Researcher: The target is a DUF4354 family protein from Enterobacteriaceae, possibly a single domain of it.

Target sequence: MIIQAIPSSEETVVVEGKPMYEKTFKVVVYSKAKEPIELTGYVGCYKAFDEKGKEFDGRMVQADLLGTLKEGAKEGEISFVSDDESIYNAKFVKWSKDCPKLAKHPQ

Starting antibody Fv, numbered sequentially along each chain: VH: QVQLQESGPGLVKPSETLSLTCAVSGYSIFKYQIFGWIRQPPGKGLEWIGSISHSGSTKYNPSLKSRVTISVDTSKNQFSLKLSSVTAADTAVYYCAGQSLFLYGGLNWGQGTLVTVSS VL: QSVLTQPPSVSAAPGQKVTISCSGSSSIMDSTAVSWYQQLPGTAPKKLIYDDNKRASGIPDRFSGSKSGTSATLGITGLQTGDEADYYCGTAENQYVWVFGGGTKLEIK

Modeller: All structures and outcomes here are computed predictions for the binding interface, not measurements.

Researcher: The first candidate has two VH mutations, Y to V at position 32 and S to D at position 100. How does it fare?

Modeller: It ranks lower than the starting design, our baseline. VH Y32, in CDR-H1, hydrogen-bonds to target E22 and rests against R59, M60 and V81, while VH S100 only grazes target A103. Valine has neither the ring nor the hydroxyl, which may matter, but the candidate has no reliable pose and the two effects can't be separated.

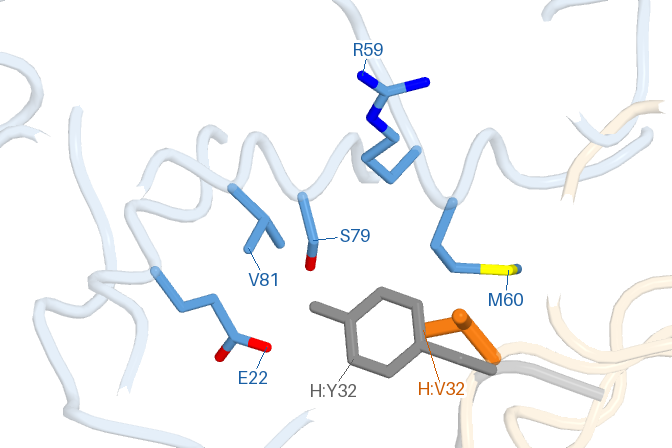
VH Y to V at position 32, laid onto the baseline pose near target E22, R59, M60 and V81, with the old side chain gray, the new one orange and target residues blue. Each close-up shows one of several predicted models, with close polar atoms joined by dashes; the text follows the consensus of the predictions, so the two can differ.

Researcher: What about Y to F at position 32 with S to G at position 53, both in VH?

Modeller: Predicted affinity is lower. Phenylalanine keeps the ring but cannot hydrogen-bond to target E22, and glycine removes a CDR-H2 side chain that brushes target M60. The hydroxyl may be important, though the pose is uncertain and the glycine could also contribute.

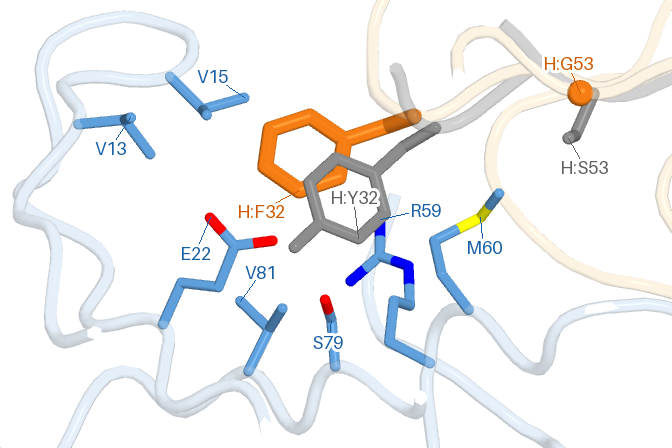
VH Y to F at position 32 and S to G at position 53, with target E22, R59, M60 and V81.

Researcher: And Q to D at position 95 of VL?

Modeller: That gives a predicted loss. VL Q95, in CDR-L3, lies against target V61 and hydrogen-bonds to the backbone of R59 and V61. No dependable pose emerges, but aspartate is shorter and its side chain cannot donate a hydrogen bond, so it probably suits this strand poorly.

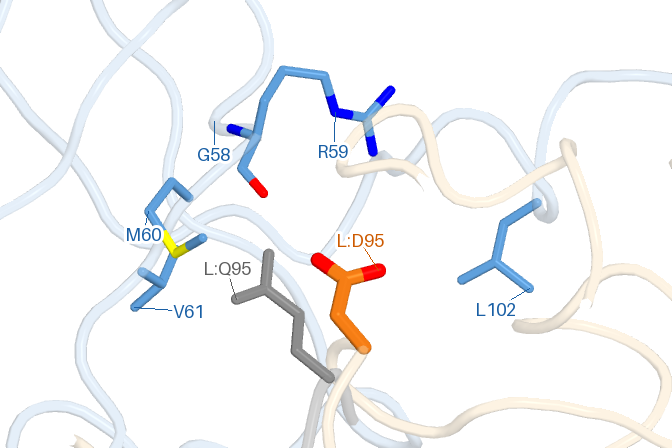
VL Q to D at position 95, beside target R59, M60 and V61.

Researcher: Suppose VH takes I to F at position 29 and S to T at position 57.

Modeller: The pair ranks lower. VH I29 contacts target V15, and VH S57 sits against target Q62 while hydrogen-bonding to the backbone of A63. Both replacements add bulk, so either might crowd its site, but the modelled placement is too uncertain to tell.

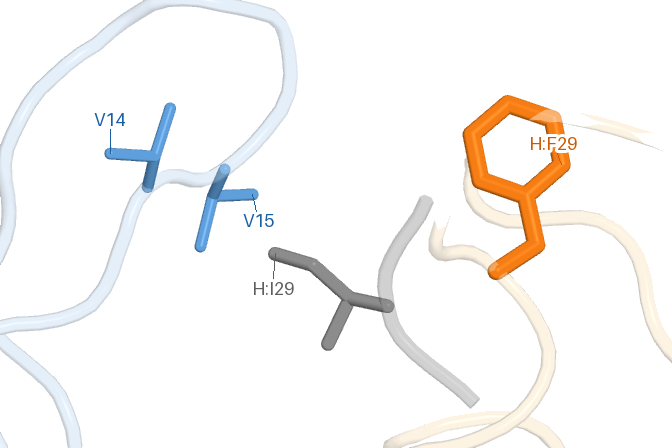
VH I to F at position 29, laid onto the baseline pose near target V14 and V15.

Researcher: What does I to A at position 29 of VH do?

Modeller: It brings a large predicted gain and becomes the baseline. Alanine gives up the contact with target V15 and makes no steady one of its own. Elsewhere, however, VH K31 gains a salt bridge to target E11, VL S27 meets target Y42, and VL Y96 settles against target V61. My inference is that less bulk in CDR-H1 lets both chains seat better.

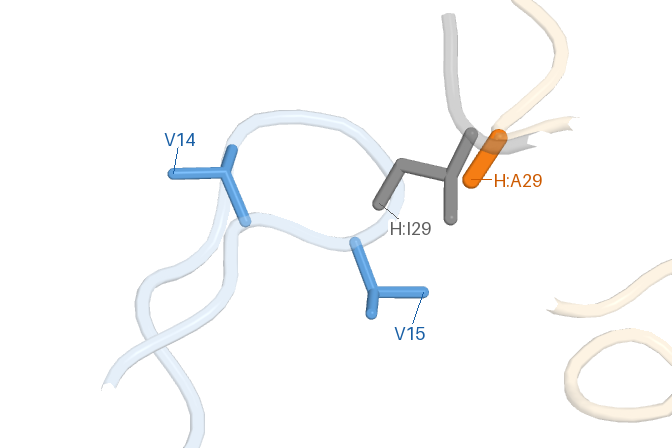
VH I to A at position 29, with target V14 and V15.

Researcher: On that baseline, how about Y to G at position 104 of VH with Q to D at position 95 of VL?

Modeller: Predicted affinity is much lower, and there is no trustworthy pose. VH Y104, in CDR-H3, leans on target A103 in the baseline, and VL Q95 hydrogen-bonds to the backbone of target V61. The aspartate is already unfavorable alone, so this says little about the glycine.

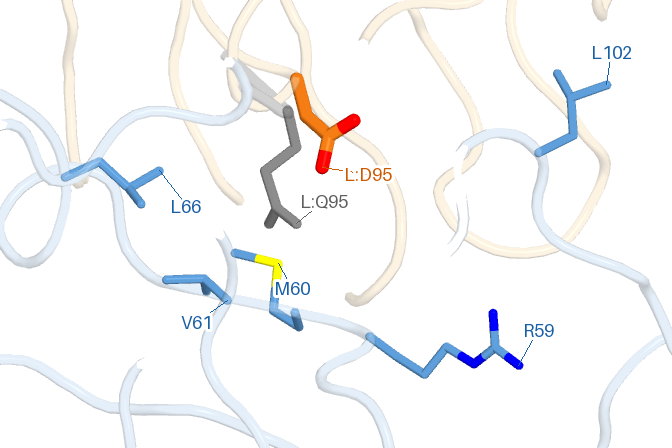
VL Q to D at position 95, among target R59, M60, V61 and L66.

Researcher: What happens with Q to V at position 95 and Y to G at position 96 in VL?

Modeller: The candidate ranks far lower. Both original residues hydrogen-bond to the backbone of target V61. VL Y96 also bonds to the backbone of target A63 and covers V61, Q62, A63 and L66. The new pose is unresolved, but stripping both polar groups and the ring plausibly removes much of the grip of CDR-L3.

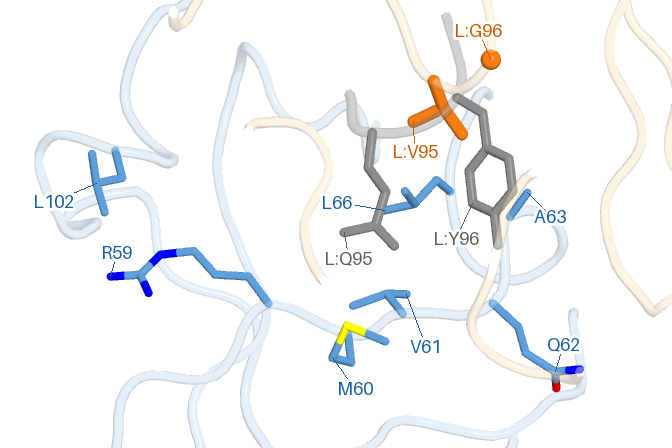
VL Q to V at position 95 and Y to G at position 96, with target V61, Q62, A63 and L66.

Researcher: And S to I at position 27 of VL?

Modeller: Predicted affinity is essentially unchanged, so the baseline stays. This CDR-L1 serine rests against target Y42, whereas isoleucine only skims it. Meanwhile VL T32 gains contact with target Y42 and VL E93 with target T40, so the changes may cancel out.

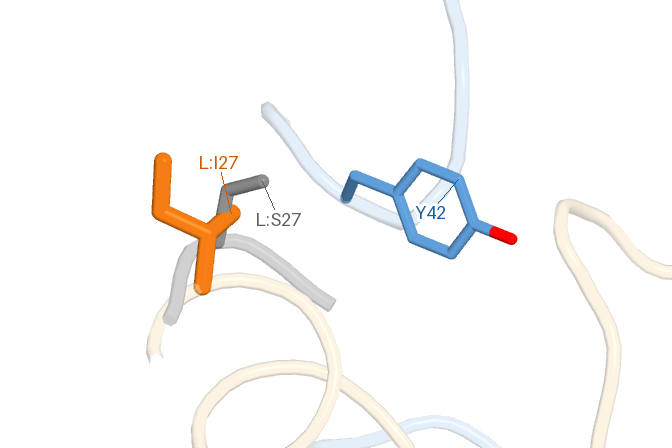
VL S to I at position 27, next to target Y42.

Researcher: Take Y to L at position 32 of VH together with A to V at position 92 of VL.

Modeller: The result is a large predicted loss. In this baseline VH Y32 nestles against target V13, M60 and V81 and hydrogen-bonds to E22. Leucine is hydrophobic but lacks the flat ring and polar tip. VL A92 has only a faint contact with target L102, and with no credible pose I can't exclude a role for the valine.

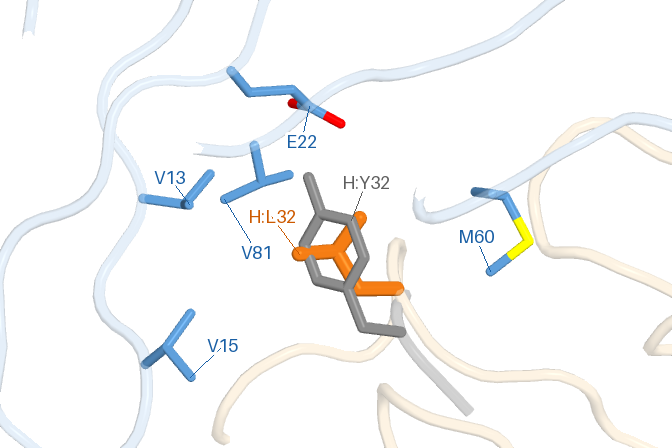
VH Y to L at position 32, with target V13, E22, M60 and V81.

Researcher: How does L to D at position 103 of VH compare?

Modeller: It ranks lower. The CDR-H3 leucine lies against target E16, while aspartate finds no lasting contact, perhaps because the two acids repel. Across the interface, VL D52 loses its salt bridge to target K101, although VL K67 also escapes its like-charge approach to that lysine.

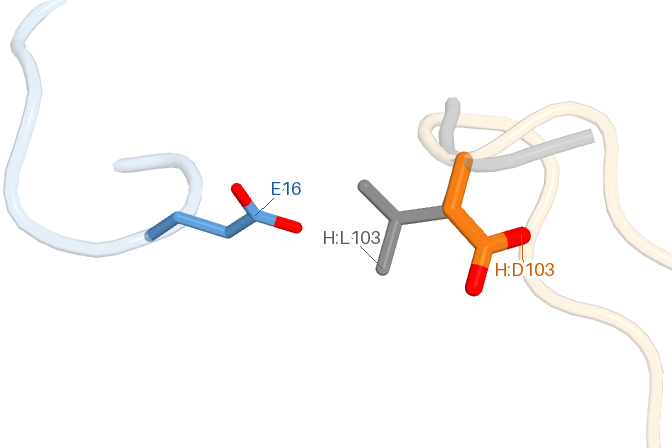
VH L to D at position 103, beside target E16.

Researcher: What about Y to G at position 32 of VH?

Modeller: Predicted affinity is far lower, and this time the tyrosine's removal is the only change. The complex has no convincing pose. Glycine offers nothing to target V13, M60, V81 or E22, which suggests that the tyrosine is an anchor, serving both the hydrophobic patch and the acid beside it.

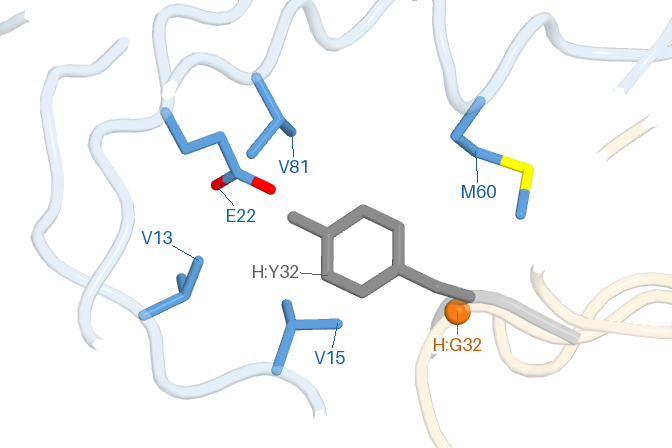
VH Y to G at position 32, laid onto the baseline pose near target V13, E22, M60 and V81.

Researcher: Consider S to D at position 57 and F to Y at position 102, both in VH.

Modeller: Together they rank much lower. Aspartate puts a charge where VH S57 hydrogen-bonds to the backbone of target A63. Tyrosine adds a hydroxyl to a CDR-H3 ring that fits against target V15, R59 and V81. Either could be costly, and the pose is too doubtful to apportion the loss.

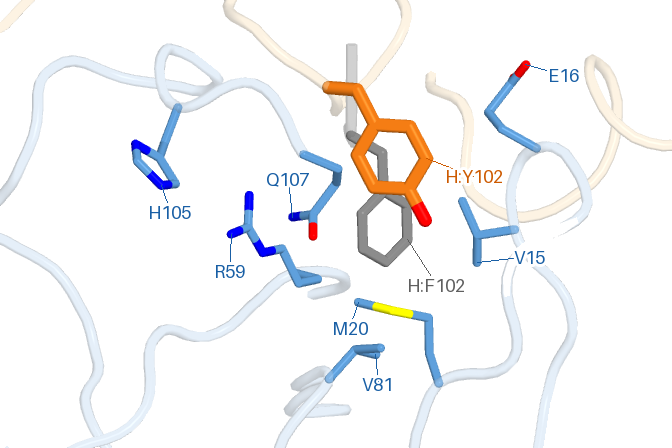
VH F to Y at position 102, laid onto the baseline pose near target V15, E16, R59 and V81.

Researcher: And S to T at position 57 of VH with E to K at position 93 of VL?

Modeller: That is a steep predicted loss, without a well-defined pose. Threonine adds a methyl where the serine meets target Q62 and A63. Lysine reverses the charge of a residue that lies against target Y42 and shares a backbone hydrogen bond with G41. Neither mutation appears alone, so the cause stays open.

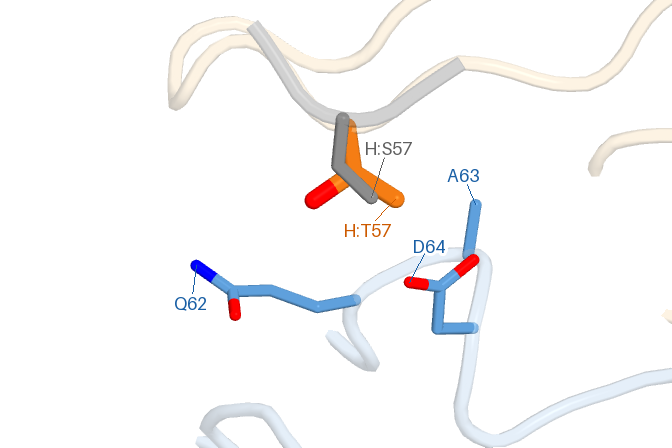
VH S to T at position 57, laid onto the baseline pose near target Q62, A63 and D64.

Researcher: What comes of Y to G at position 104 of VH with T to V at position 32 of VL?

Modeller: Predicted affinity is higher, and both mutations join the baseline. The glycine gives up target A103 and just brushes H105. The threonine only grazes target Y42 and K101, but valine, with a methyl in place of the hydroxyl, sits against Y42 and L102.

VL A33 gains a backbone hydrogen bond to target L102 and contact with K104, and VL E93 reaches target T40, while VL S27 leaves Y42. A more hydrophobic CDR-L1 and a slimmer CDR-H3 may let the target's C-terminal loop settle against VL, though the credit belongs to the pair.

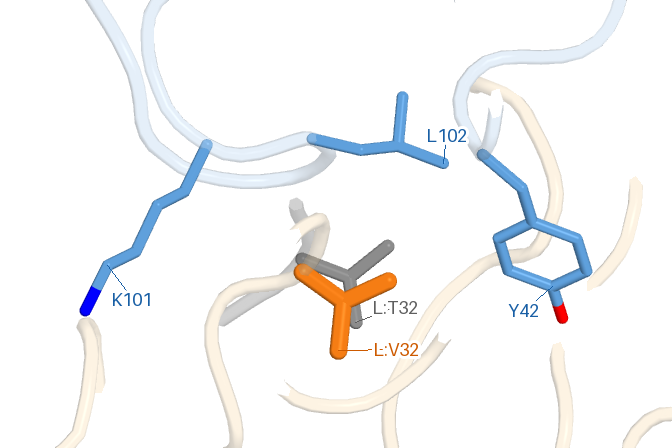
VL T to V at position 32, with target Y42, K101 and L102.

Researcher: From there, how about T to D at position 91 and Y to W at position 96 in VL?

Modeller: The candidate ranks far lower. Position 91 merely trades a glancing contact with target A103 for one with Y42. Tryptophan keeps the hydrogen bond to the V61 backbone and still meets Q62 and A63, but no longer lies snugly against V61 or L66.

VH K59 also loses its contact with target A63 and its bond to the L66 backbone, and VL S31 loses its backbone bond to target L102. The larger ring may disturb its neighbors, or the added charge may be responsible.

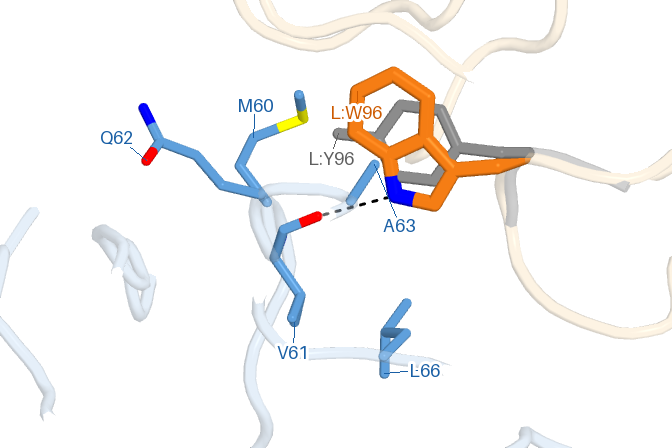
VL Y to W at position 96, with target V61, Q62, A63 and L66.

Researcher: And E to D at position 93 of VL?

Modeller: Predicted affinity is much lower. Glutamate lies along target T40 and Y42 and has a backbone hydrogen bond to G41, while aspartate holds no stable contact. VH S55 loses its bond to target Q62, and VL S31 and V32 let go of target L102.

New hydrogen bonds from VL T91 and the V97 backbone to target Y42, plus a contact between VH K59 and target L66, apparently don't compensate. Since the charge is unchanged, side-chain length seems to matter.

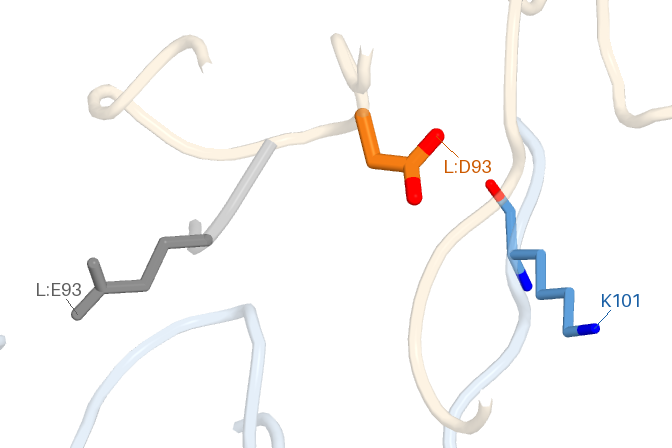
VL E to D at position 93, with the old binder laid onto the new pose and target K101 drawn.

Researcher: Which design is best overall?

Modeller: The one with I to A at position 29 and Y to G at position 104 in VH, plus T to V at position 32 in VL. It ranks far higher than the start, and its predicted interface is moderately confident.

Final sequence: VH: QVQLQESGPGLVKPSETLSLTCAVSGYSAFKYQIFGWIRQPPGKGLEWIGSISHSGSTKYNPSLKSRVTISVDTSKNQFSLKLSSVTAADTAVYYCAGQSLFLGGGLNWGQGTLVTVSS VL: QSVLTQPPSVSAAPGQKVTISCSGSSSIMDSVAVSWYQQLPGTAPKKLIYDDNKRASGIPDRFSGSKSGTSATLGITGLQTGDEADYYCGTAENQYVWVFGGGTKLEIK

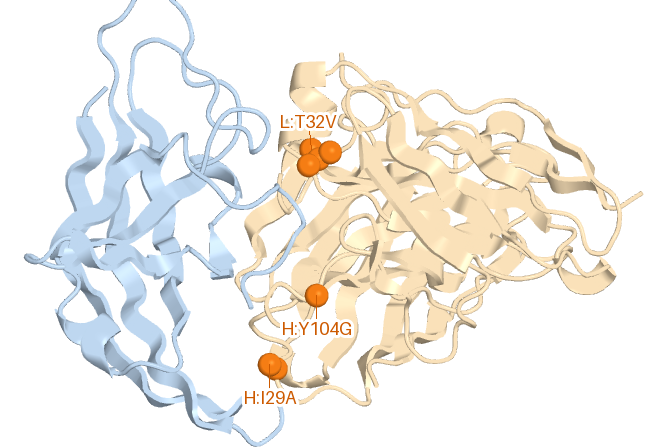
The whole final complex, with the target pale blue, the binder pale orange and side chains that differ from the start as orange spheres.

Researcher: So what does this target want from a binder?

Modeller: The predictions favor aromatic rings on the strand surface around target V13, V15 and V81: tyrosine at VH 32, which also bonds to E22, and phenylalanine at VH 102. Nearby they favor a small residue at VH 29, with VH K31 bridging to target E11 and E22.

Along target V61 to L66, they favor hydrogen bonds to the backbone from VL Q95 and Y96 and VH S57 and K59. Around target Y42 and L102, they favor the full-length glutamate at VL 93 and hydrophobic valine at VL 32, the latter paired with glycine at VH 104.

They argue against removing the VH 32 tyrosine, shortening VL 93 or 95 to aspartate, and placing an acid at VH 103 beside target E16. The preferences at VH 57, VH 102 and VL 96 are less certain, because those positions change only alongside others.